# Designing a minibinder for an archaeal XRE family regulator

The target is an XRE family transcriptional regulator from Archaea.

Target sequence: MTGIEIYPPGSVFWTMTHYEVAFKLQHECPYNAFSTKYPSVIISHWCNWSRDVLEIAHKDLENQTVIKSIRDLVSQLGTKVIRKSQAMSNLQVVLQHCACDKLPPPTLPVIERRNCLEIQPAVYTGGWEWYRVVAFSERDLRSLFKDLDKDCIVEIMSKRAVSDESVRETFPVSTATLLGKLTGRQLQALVVALDNGYYNIPRTATAGEIAQRLRVPRTSFVDHLRKGENKVLQGIGPYLRLKPAEI

Starting minibinder: SKEELESLEKALEFMRKLMKEHDLNAEEFKEKIRERVEKSGNPALSEFFDKLTNQVDAREKGDSPVDDIMIAQFLAKNFYNYLKFEIHLAKQ

Predicted structure:
């Protein structure tokens, strides 16, 4: 039987649709040069329009090399490190001020001017900058990419319609992900599990087998793994809750 | 309504200016936002601000490069983004 479902003429289908878009870009900037020179390094970037926070994952480089190279990068950006914290192969720094007032403007002010909101962090790796944004309309999205195409090579990775309520839920996410840091043991457990096929389908190693290889108790390894998984999933949870627009 | 839109736009301008103030400690920063939210009389803004502050207040504190004043500035940016989105919706 016909569902009586129900979109009367002139109803909510006439509201503008918001889009979540993931894209990457290249342009000449110190971040692109840095991540090209050190392709194993991953930089996560948060900006609050005043200061920047960087998280630098650098497992294939010595700590001293990364710290020196980051200071050179930050100097090229026209700012300086005012705080830092080093744990294993993860360096965190706070920069005295962001570059949002510079000309030509960096990517974030361009996103802002085009009625798009960045879902932080941005990720810099391998000579690319990776962004996720919510565009308020398809017209705003087209305007954003028109501006970016002037100075950048841009590749769109995904585009999907999202609902108003799920957009509202993204706004605290960047602060939550900044706050929800993995301990060194939790990070180690996750990386080892990934590297040994624990997360493969079908699984190619059990938690017990990996713990035995590491010569640690299985229960300790599983505890770190579960806590690490919890922090990762809670950190990305709001992105997972982004719902398609109801049409 | 035009009145709702004008109120949201004034709040957005307030937040833009507040985010550039570096001399406030974290409690002063949060109190200025709270005062603005209460003055608005908008329960949705109050609810959103409460969600943000509860999230931050529940965090495990430690020796981190991200201090309380910076956290408050990220709260302000999230609230700014919320206002910008609500202004967009109100214009439709």

All structures and binding effects here are computed predictions, and none should be taken as an experimental measurement.

## 1. Phe74 and Lys84

Problem: What happens when the starting binder, our first reference, mutates phenylalanine 74 to leucine and lysine 84 to methionine, both in helix 4?

Solution: The variant is a poorer predicted binder. Lys84 forms a salt bridge with target Glu112 and hydrogen bonds to its backbone. Methionine still packs against Glu112 and Leu117 but loses both polar links and the contact with target Phe136. Since position 74 hardly engages the target either way, the missing charge is the likelier cause.

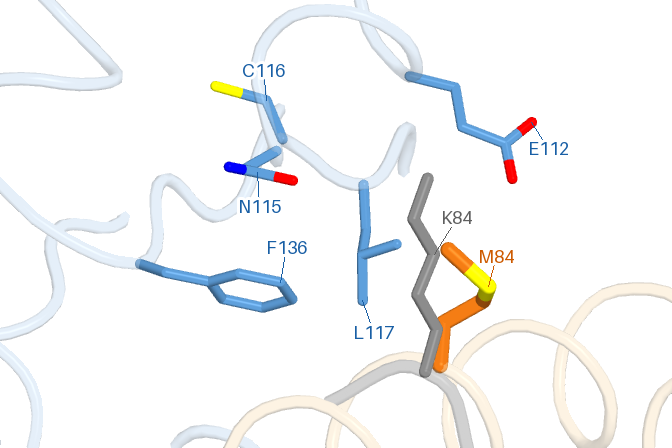
Lysine 84 (old side chain, gray) to methionine (new, orange), with target Glu112, Leu117 and Phe136 in blue. These views use one predicted model apiece and draw its polar contacts as dashes; only those that persist from model to model count as bonds in the text.

## 2. Asn78 and Phe85

Problem: How does helix 4 take asparagine 78 to valine and phenylalanine 85 to tyrosine?

Solution: It ranks worse. Binder Phe85 nestles among target His18, Phe136, Asp164, Val167, Arg168 and Phe171. Tyrosine keeps these neighbors and adds hydrogen bonds to His18 and Asp164, while Val78 retains the contact with target Phe171. Binder Leu89 leaves Asp164, but the contacts offer no clear explanation.

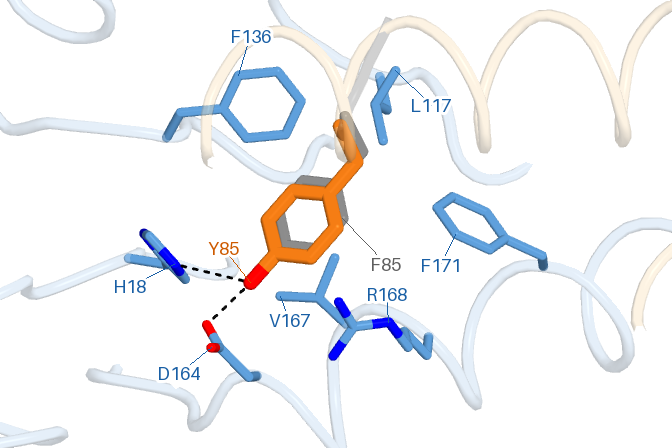
Phenylalanine 85 to tyrosine, among target His18, Phe136, Asp164 and Phe171.

## 3. Leu52 and Phe85

Problem: What about leucine 52 to phenylalanine in helix 3, with phenylalanine 85 to valine?

Solution: Predicted binding is greatly impaired. The short valine no longer reaches target His18 or Asp164, and Phe52 gives up leucine's packing on target Pro172, only grazing Phe171. Either loss of packing could contribute.

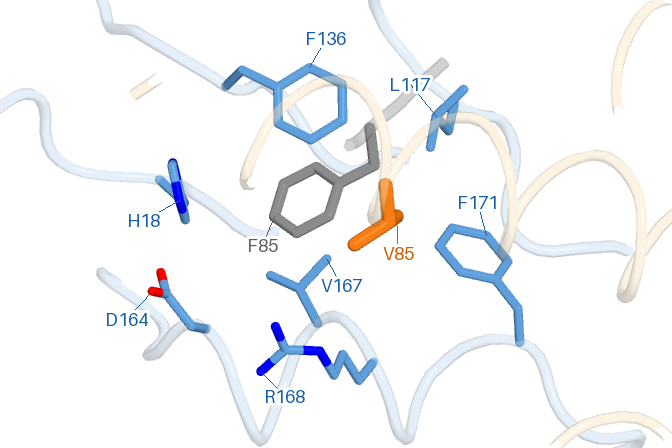
Phenylalanine 85 to valine, with target His18, Asp164, Val167 and Phe171.

## 4. Leu52 and Tyr82

Problem: How do leucine 52 to isoleucine and tyrosine 82 to glutamate fare?

Solution: The pair is inferior by the score. Ile52 loses target Pro172. Tyr82 in helix 4 lies against target Arg168 and Phe171, whereas glutamate keeps only Phe171 and forms no salt bridge with the arginine. Binder Phe48 also leaves Phe171, suggesting a looser hydrophobic cluster.

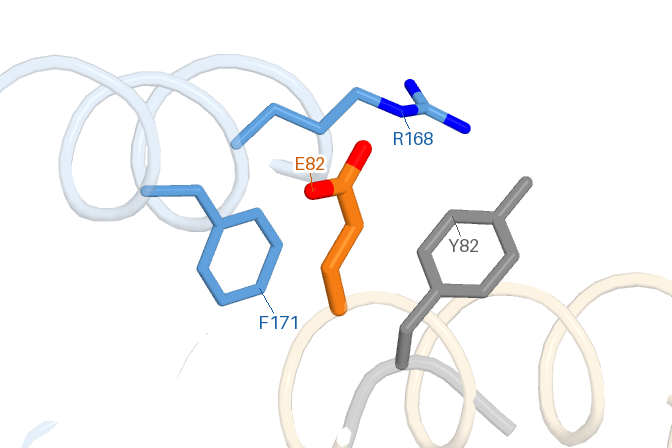
Tyrosine 82 to glutamate, beside target Arg168 and Phe171.

## 5. Arg59 and His88

Problem: What follows from arginine 59 to lysine in a loop and histidine 88 to phenylalanine in helix 4?

Solution: The ranking is essentially unchanged, and the reference stays. Phe88 extends histidine's contact with target Phe136 to Met16 and Asn115, and Lys59 picks up target Leu179, though binder Lys84 loses its packing on Glu112. A broader footprint need not rank higher.

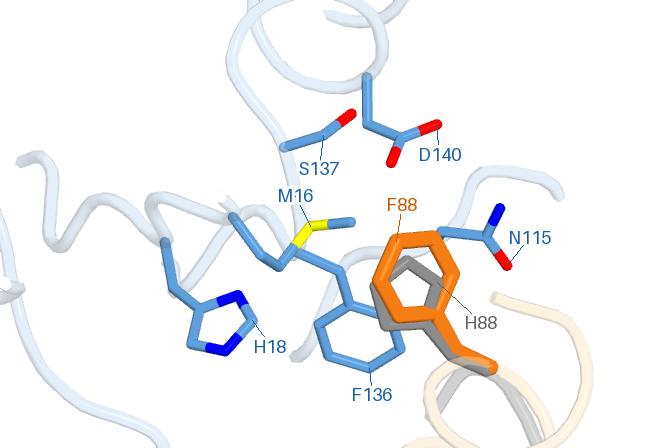
Histidine 88 to phenylalanine, near target Met16, Asn115 and Phe136.

## 6. Tyr80 and Lys84

Problem: What do tyrosine 80 to histidine and lysine 84 to phenylalanine do in helix 4?

Solution: They make a far poorer predicted binder. No reliable binding arrangement emerges, so the new contacts are unknown. Both original side chains hydrogen bond to target Glu112, and replacing them together plausibly removes an anchor.

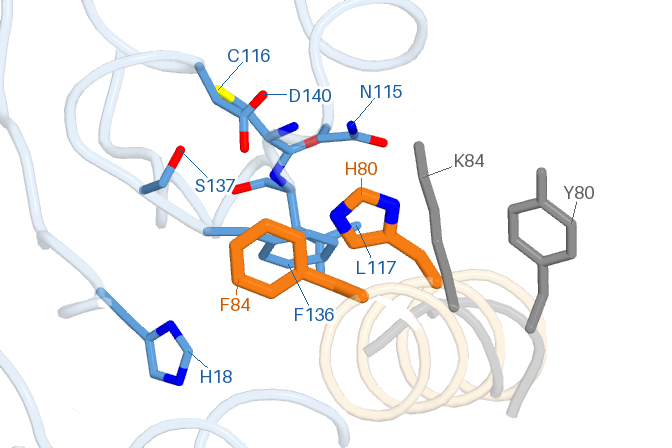
Lysine 84 to phenylalanine and tyrosine 80 to histidine, overlaid on the earlier design's pose near target Cys116, Leu117 and Phe136.

## 7. Gln55 and Lys77

Problem: What is the effect of glutamine 55 to histidine in helix 3 and lysine 77 to proline in helix 4?

Solution: This variant ranks much worse. Pro77 rests on target Asn48 and Trp49 but loses lysine's hydrogen bond to the Cys47 backbone. His55 gains a hydrogen bond to the backbone of target Pro172, yet the binder shifts, and its His22 and Tyr80 lose their bonds to target Ser50 and Glu112. Proline lacks a backbone NH and may distort the helix.

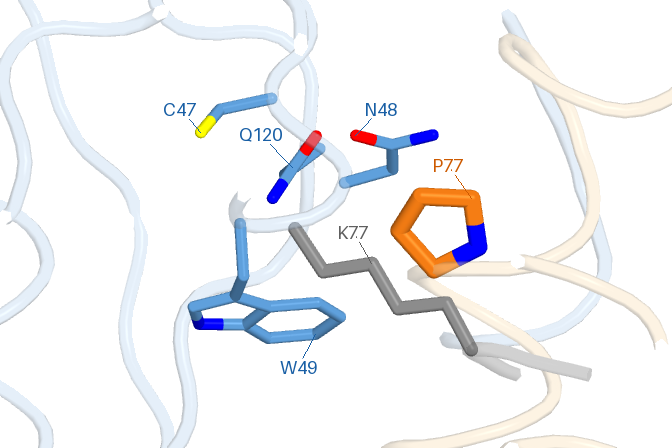
Lysine 77 to proline, beside target Cys47, Asn48 and Trp49.

## 8. Phe48 and Ile71

Problem: How does the binder respond to phenylalanine 48 to asparagine in helix 3 and isoleucine 71 to lysine in helix 4?

Solution: The mutations are predicted to impair binding. The small, polar asparagine loses the ring's packing against target Phe171. Position 71 has no lasting target contact before or after, though a charge there might disturb the binder's own fold.

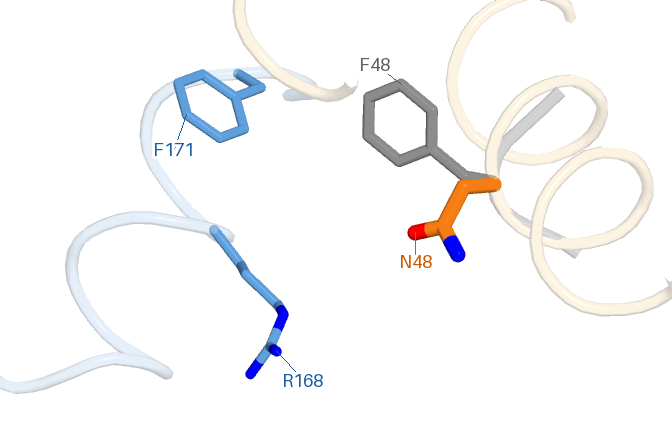
Phenylalanine 48 to asparagine, with target Arg168 and Phe171.

## 9. Phe48 and Phe85

Problem: What comes of phenylalanine 48 to tyrosine with phenylalanine 85 to glutamine?

Solution: The variant ranks about level with the reference, which is kept. The binder repositions, and its residues 48, 78, 81, 82 and 85 all leave target Phe171. Tyr48 and Gln85 instead hydrogen bond to the backbones of target Arg168 and Asp164, respectively. These bonds may compensate, so a ring at 85 seems dispensable in this altered pose.

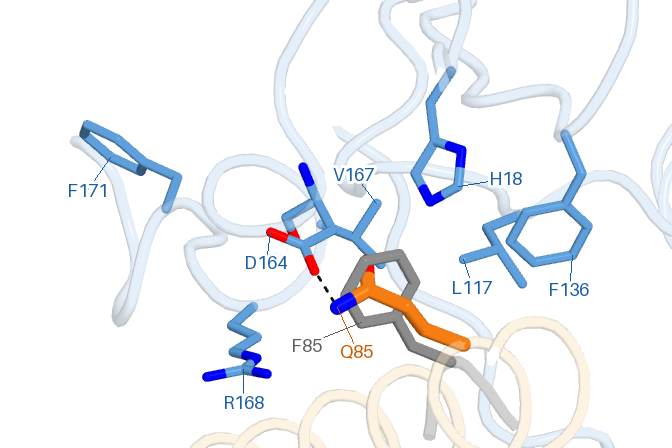
Phenylalanine 85 to glutamine, among target Phe136, Asp164 and Val167.

## 10. Asn78 and Lys84

Problem: Where do asparagine 78 to phenylalanine and lysine 84 to histidine leave the design?

Solution: It is markedly inferior by the score, and its placement on the target is too uncertain to read contacts from. Histidine is shorter than lysine and mostly neutral, making it an unlikely substitute at target Glu112. Phe78 might also crowd target Phe171.

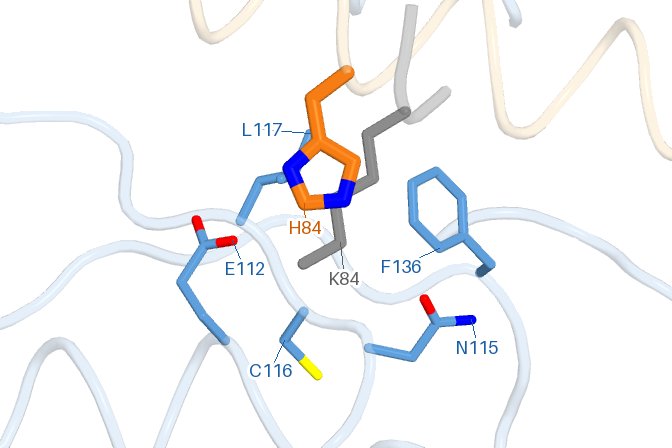
Lysine 84 to histidine, with target Glu112, Leu117 and Phe136.

## 11. Asp67 and Tyr80

Problem: How do aspartate 67 to asparagine and tyrosine 80 to phenylalanine compare with the reference?

Solution: The result is a poorer predicted binder. Without the hydroxyl, residue 80 cannot hydrogen bond to target Glu112 and only brushes it and Trp49. Asn67, also in helix 4, adds just a faint contact with target Ala176. The lost hydrogen bond is the likelier explanation.

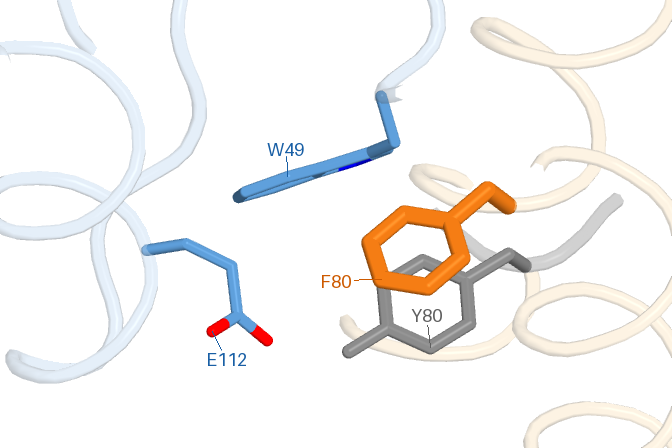
Tyrosine 80 to phenylalanine, near target Trp49 and Glu112.

## 12. Met19 and Pro65

Problem: What happens with methionine 19 to tyrosine in helix 1 and proline 65 to tyrosine in the loop before helix 4?

Solution: The design ranks far worse. Tyr19 keeps methionine's contact with target Trp49. Tyr65 trades a glancing contact with target Arg83 for a hydrogen bond to Glu55 and packing on Gln92. Binder Lys84 stops packing on Glu112, but these changes hardly explain so large a drop. Proline's rigidity may help shape the loop.

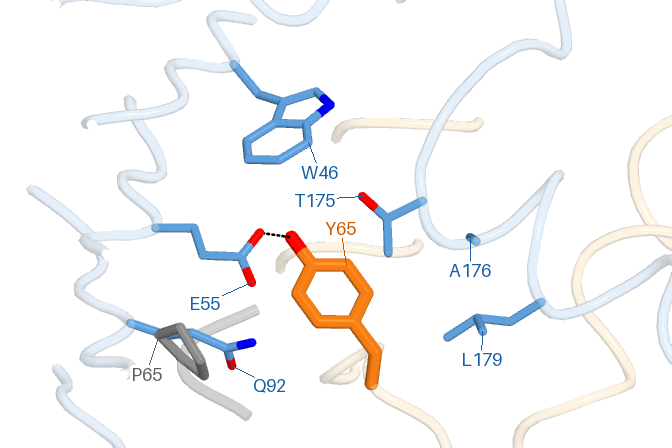
Proline 65 to tyrosine, with the old binder overlaid on the new pose near target Glu55 and Gln92.

## 13. Tyr80 and Tyr82

Problem: What about tyrosine 80 to tryptophan and tyrosine 82 to phenylalanine?

Solution: Predicted binding is about the same, so the reference stands. Trp80 preserves the hydrogen bond to target Glu112, presumably through its ring NH, and Phe82 still lies against target Arg168 and Phe171. This suggests that position 80 needs a donor, while a plain ring suffices at 82.

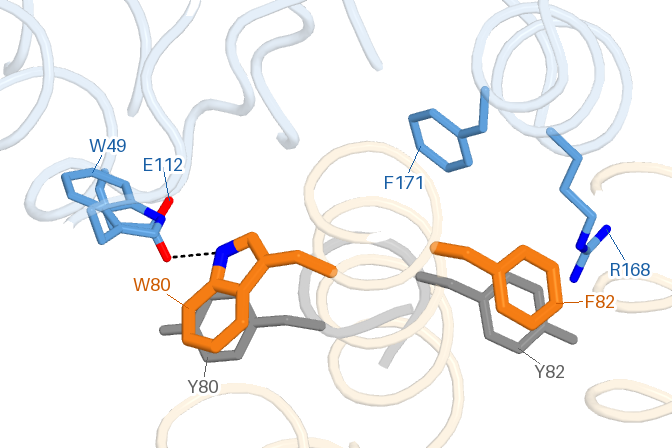
Tyrosine 80 to tryptophan and tyrosine 82 to phenylalanine, with target Glu112, Arg168 and Phe171.

## 14. Pro65 and His88

Problem: How do proline 65 to leucine and histidine 88 to glycine perform?

Solution: They are inferior by the score. Leu65 sits more firmly on target Arg83, but Gly88 nearly loses target Phe136, and binder Asn81 leaves Leu117. Both mutations also make the backbone more flexible, which may destabilize the loop and helix.

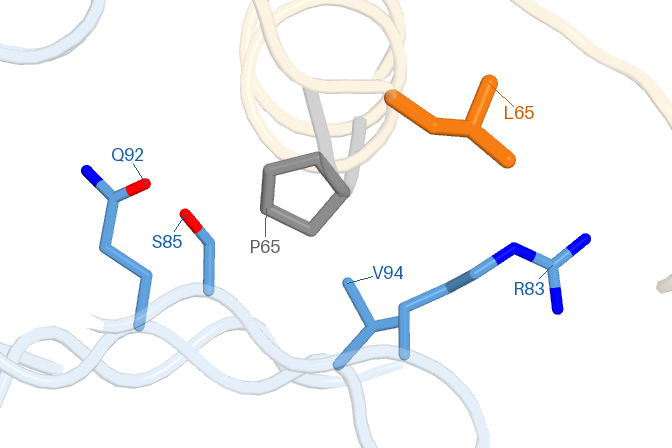
Proline 65 to leucine, beside target Arg83, Gln92 and Val94.

## 15. Ile69 and Gln73

Problem: What do isoleucine 69 to valine and glutamine 73 to isoleucine do early in helix 4?

Solution: They are predicted to improve binding, and this variant becomes the reference. Ile69 has no stable target contact, whereas valine packs against target Val53, Arg83 and Val94. Ile73 keeps glutamine's contact with target Asn48 and adds Trp46 and Val53. Binder Pro65 also gains a backbone hydrogen bond to Arg83. Compact nonpolar side chains seem to suit these largely hydrophobic strands, though the two contributions cannot be separated.

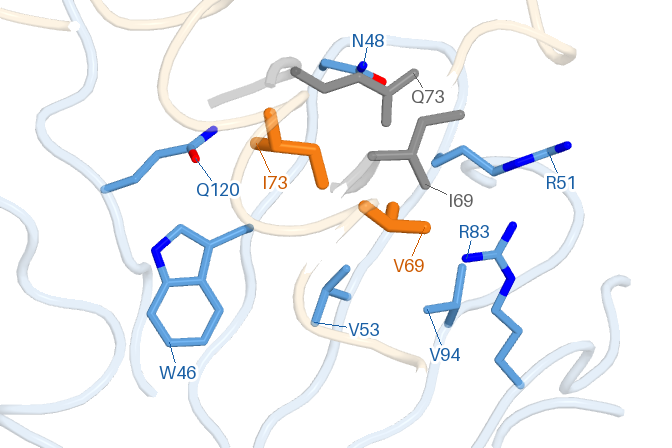
Glutamine 73 to isoleucine and isoleucine 69 to valine, with the old binder overlaid on the new pose near target Trp46, Val53 and Val94.

## 16. Ser64 and Lys84

Problem: With Val69 and Ile73 in place, what follows from serine 64 to asparagine in the loop and lysine 84 to arginine?

Solution: The variant is superior by the score and takes over as the reference. Asn64 keeps serine's hydrogen bonds to target Ser85 and Gln92. Arg84 retains the salt bridge to target Glu112 and adds hydrogen bonds to the Glu112 and Cys116 backbones, which lysine lacks in the preceding reference. Arginine's broad, charged tip plausibly drives the gain, although it is not tested alone.

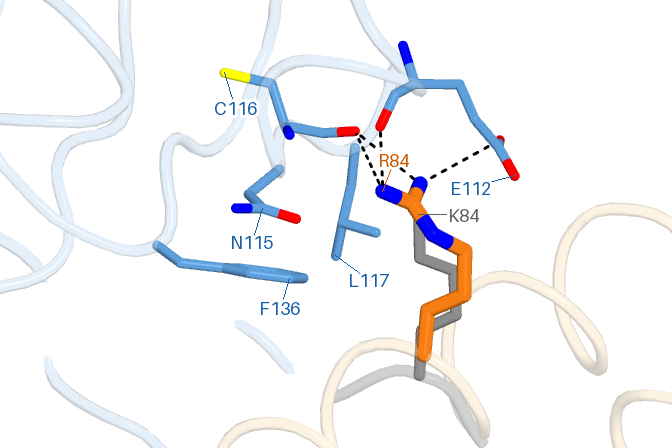
Lysine 84 to arginine, with target Glu112, Cys116 and Leu117.

## 17. Gln55 and Gln92

Problem: How does this reference take glutamine 55 to valine and, at the binder's C-terminus, glutamine 92 to asparagine?

Solution: Its ranking barely moves, and neither mutation is kept. The shorter side chains only skim their target partners, Pro172 for residue 55 and Met16 for residue 92. Binder Tyr82 and Phe85 lose target Phe171, perhaps offset by a new salt bridge from binder Lys51 to target Glu169.

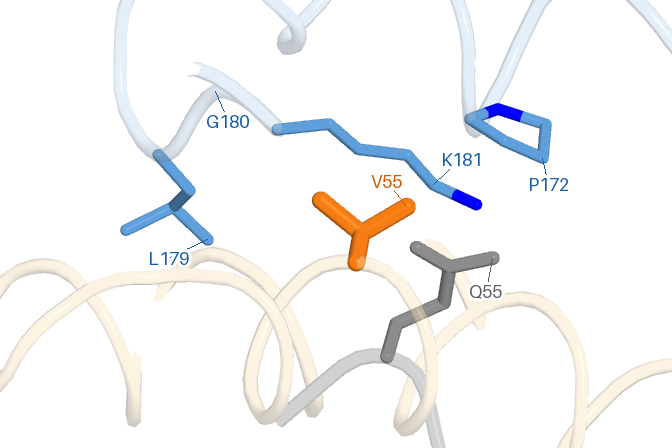
Glutamine 55 to valine, near target Pro172 and Lys181.

## 18. Met70 and Phe85

Problem: What is the effect of methionine 70 to arginine and phenylalanine 85 to lysine, both in helix 4?

Solution: It gives a poorer predicted binder. Arg70 keeps target Trp46 and hydrogen bonds to target Gln92, but loses Val53. Lys85 retains only Phe136 and Val167 from the ring's pocket, and binder Phe48 and Asn78 leave Phe171. Charges seem ill suited to these largely nonpolar sites.

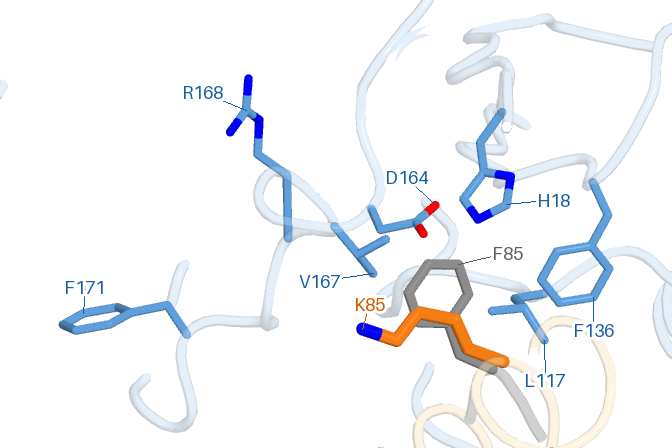
Phenylalanine 85 to lysine, among target Phe136, Val167 and Phe171.

## What this target wants from a binder

The best design is variant 16, which carries Asn64, Val69, Ile73 and Arg84. It ranks better than the start, and its interface is confidently predicted.

Final sequence: SKEELESLEKALEFMRKLMKEHDLNAEEFKEKIRERVEKSGNPALSEFFDKLTNQVDAREKGDNPVDDVMIAIFLAKNFYNYLRFEIHLAKQ

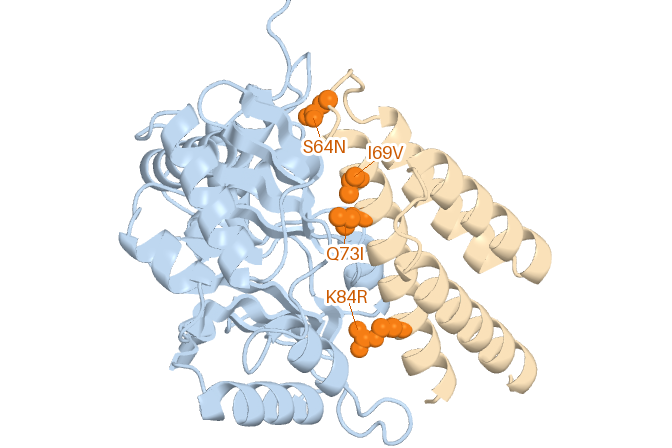
The final complex, with the target in pale blue, the binder in pale orange and the mutated side chains as orange spheres.

The predictions favor an interface carried by helix 4. At its start, nonpolar side chains at binder positions 69, 70 and 73 cover target Trp46, Val53 and Val94. Further along, target Glu112 is best met by a hydrogen bond donor at 80, tyrosine or tryptophan, and a long, positive side chain at 84, preferably arginine. Rings at binder 48, 82 and 85 gather around target Phe171, while a ring at 88 covers Phe136. Phenylalanine is the safest choice at 85, where glutamine keeps pace only alongside Tyr48 in a shifted pose.

Because mutations come in pairs, the cautions are inferences. The predictions favor keeping Leu52, Pro65 and Asn78, and avoiding a neutral residue at 84, charges at 70, 82 or 85, and proline or glycine within helix 4.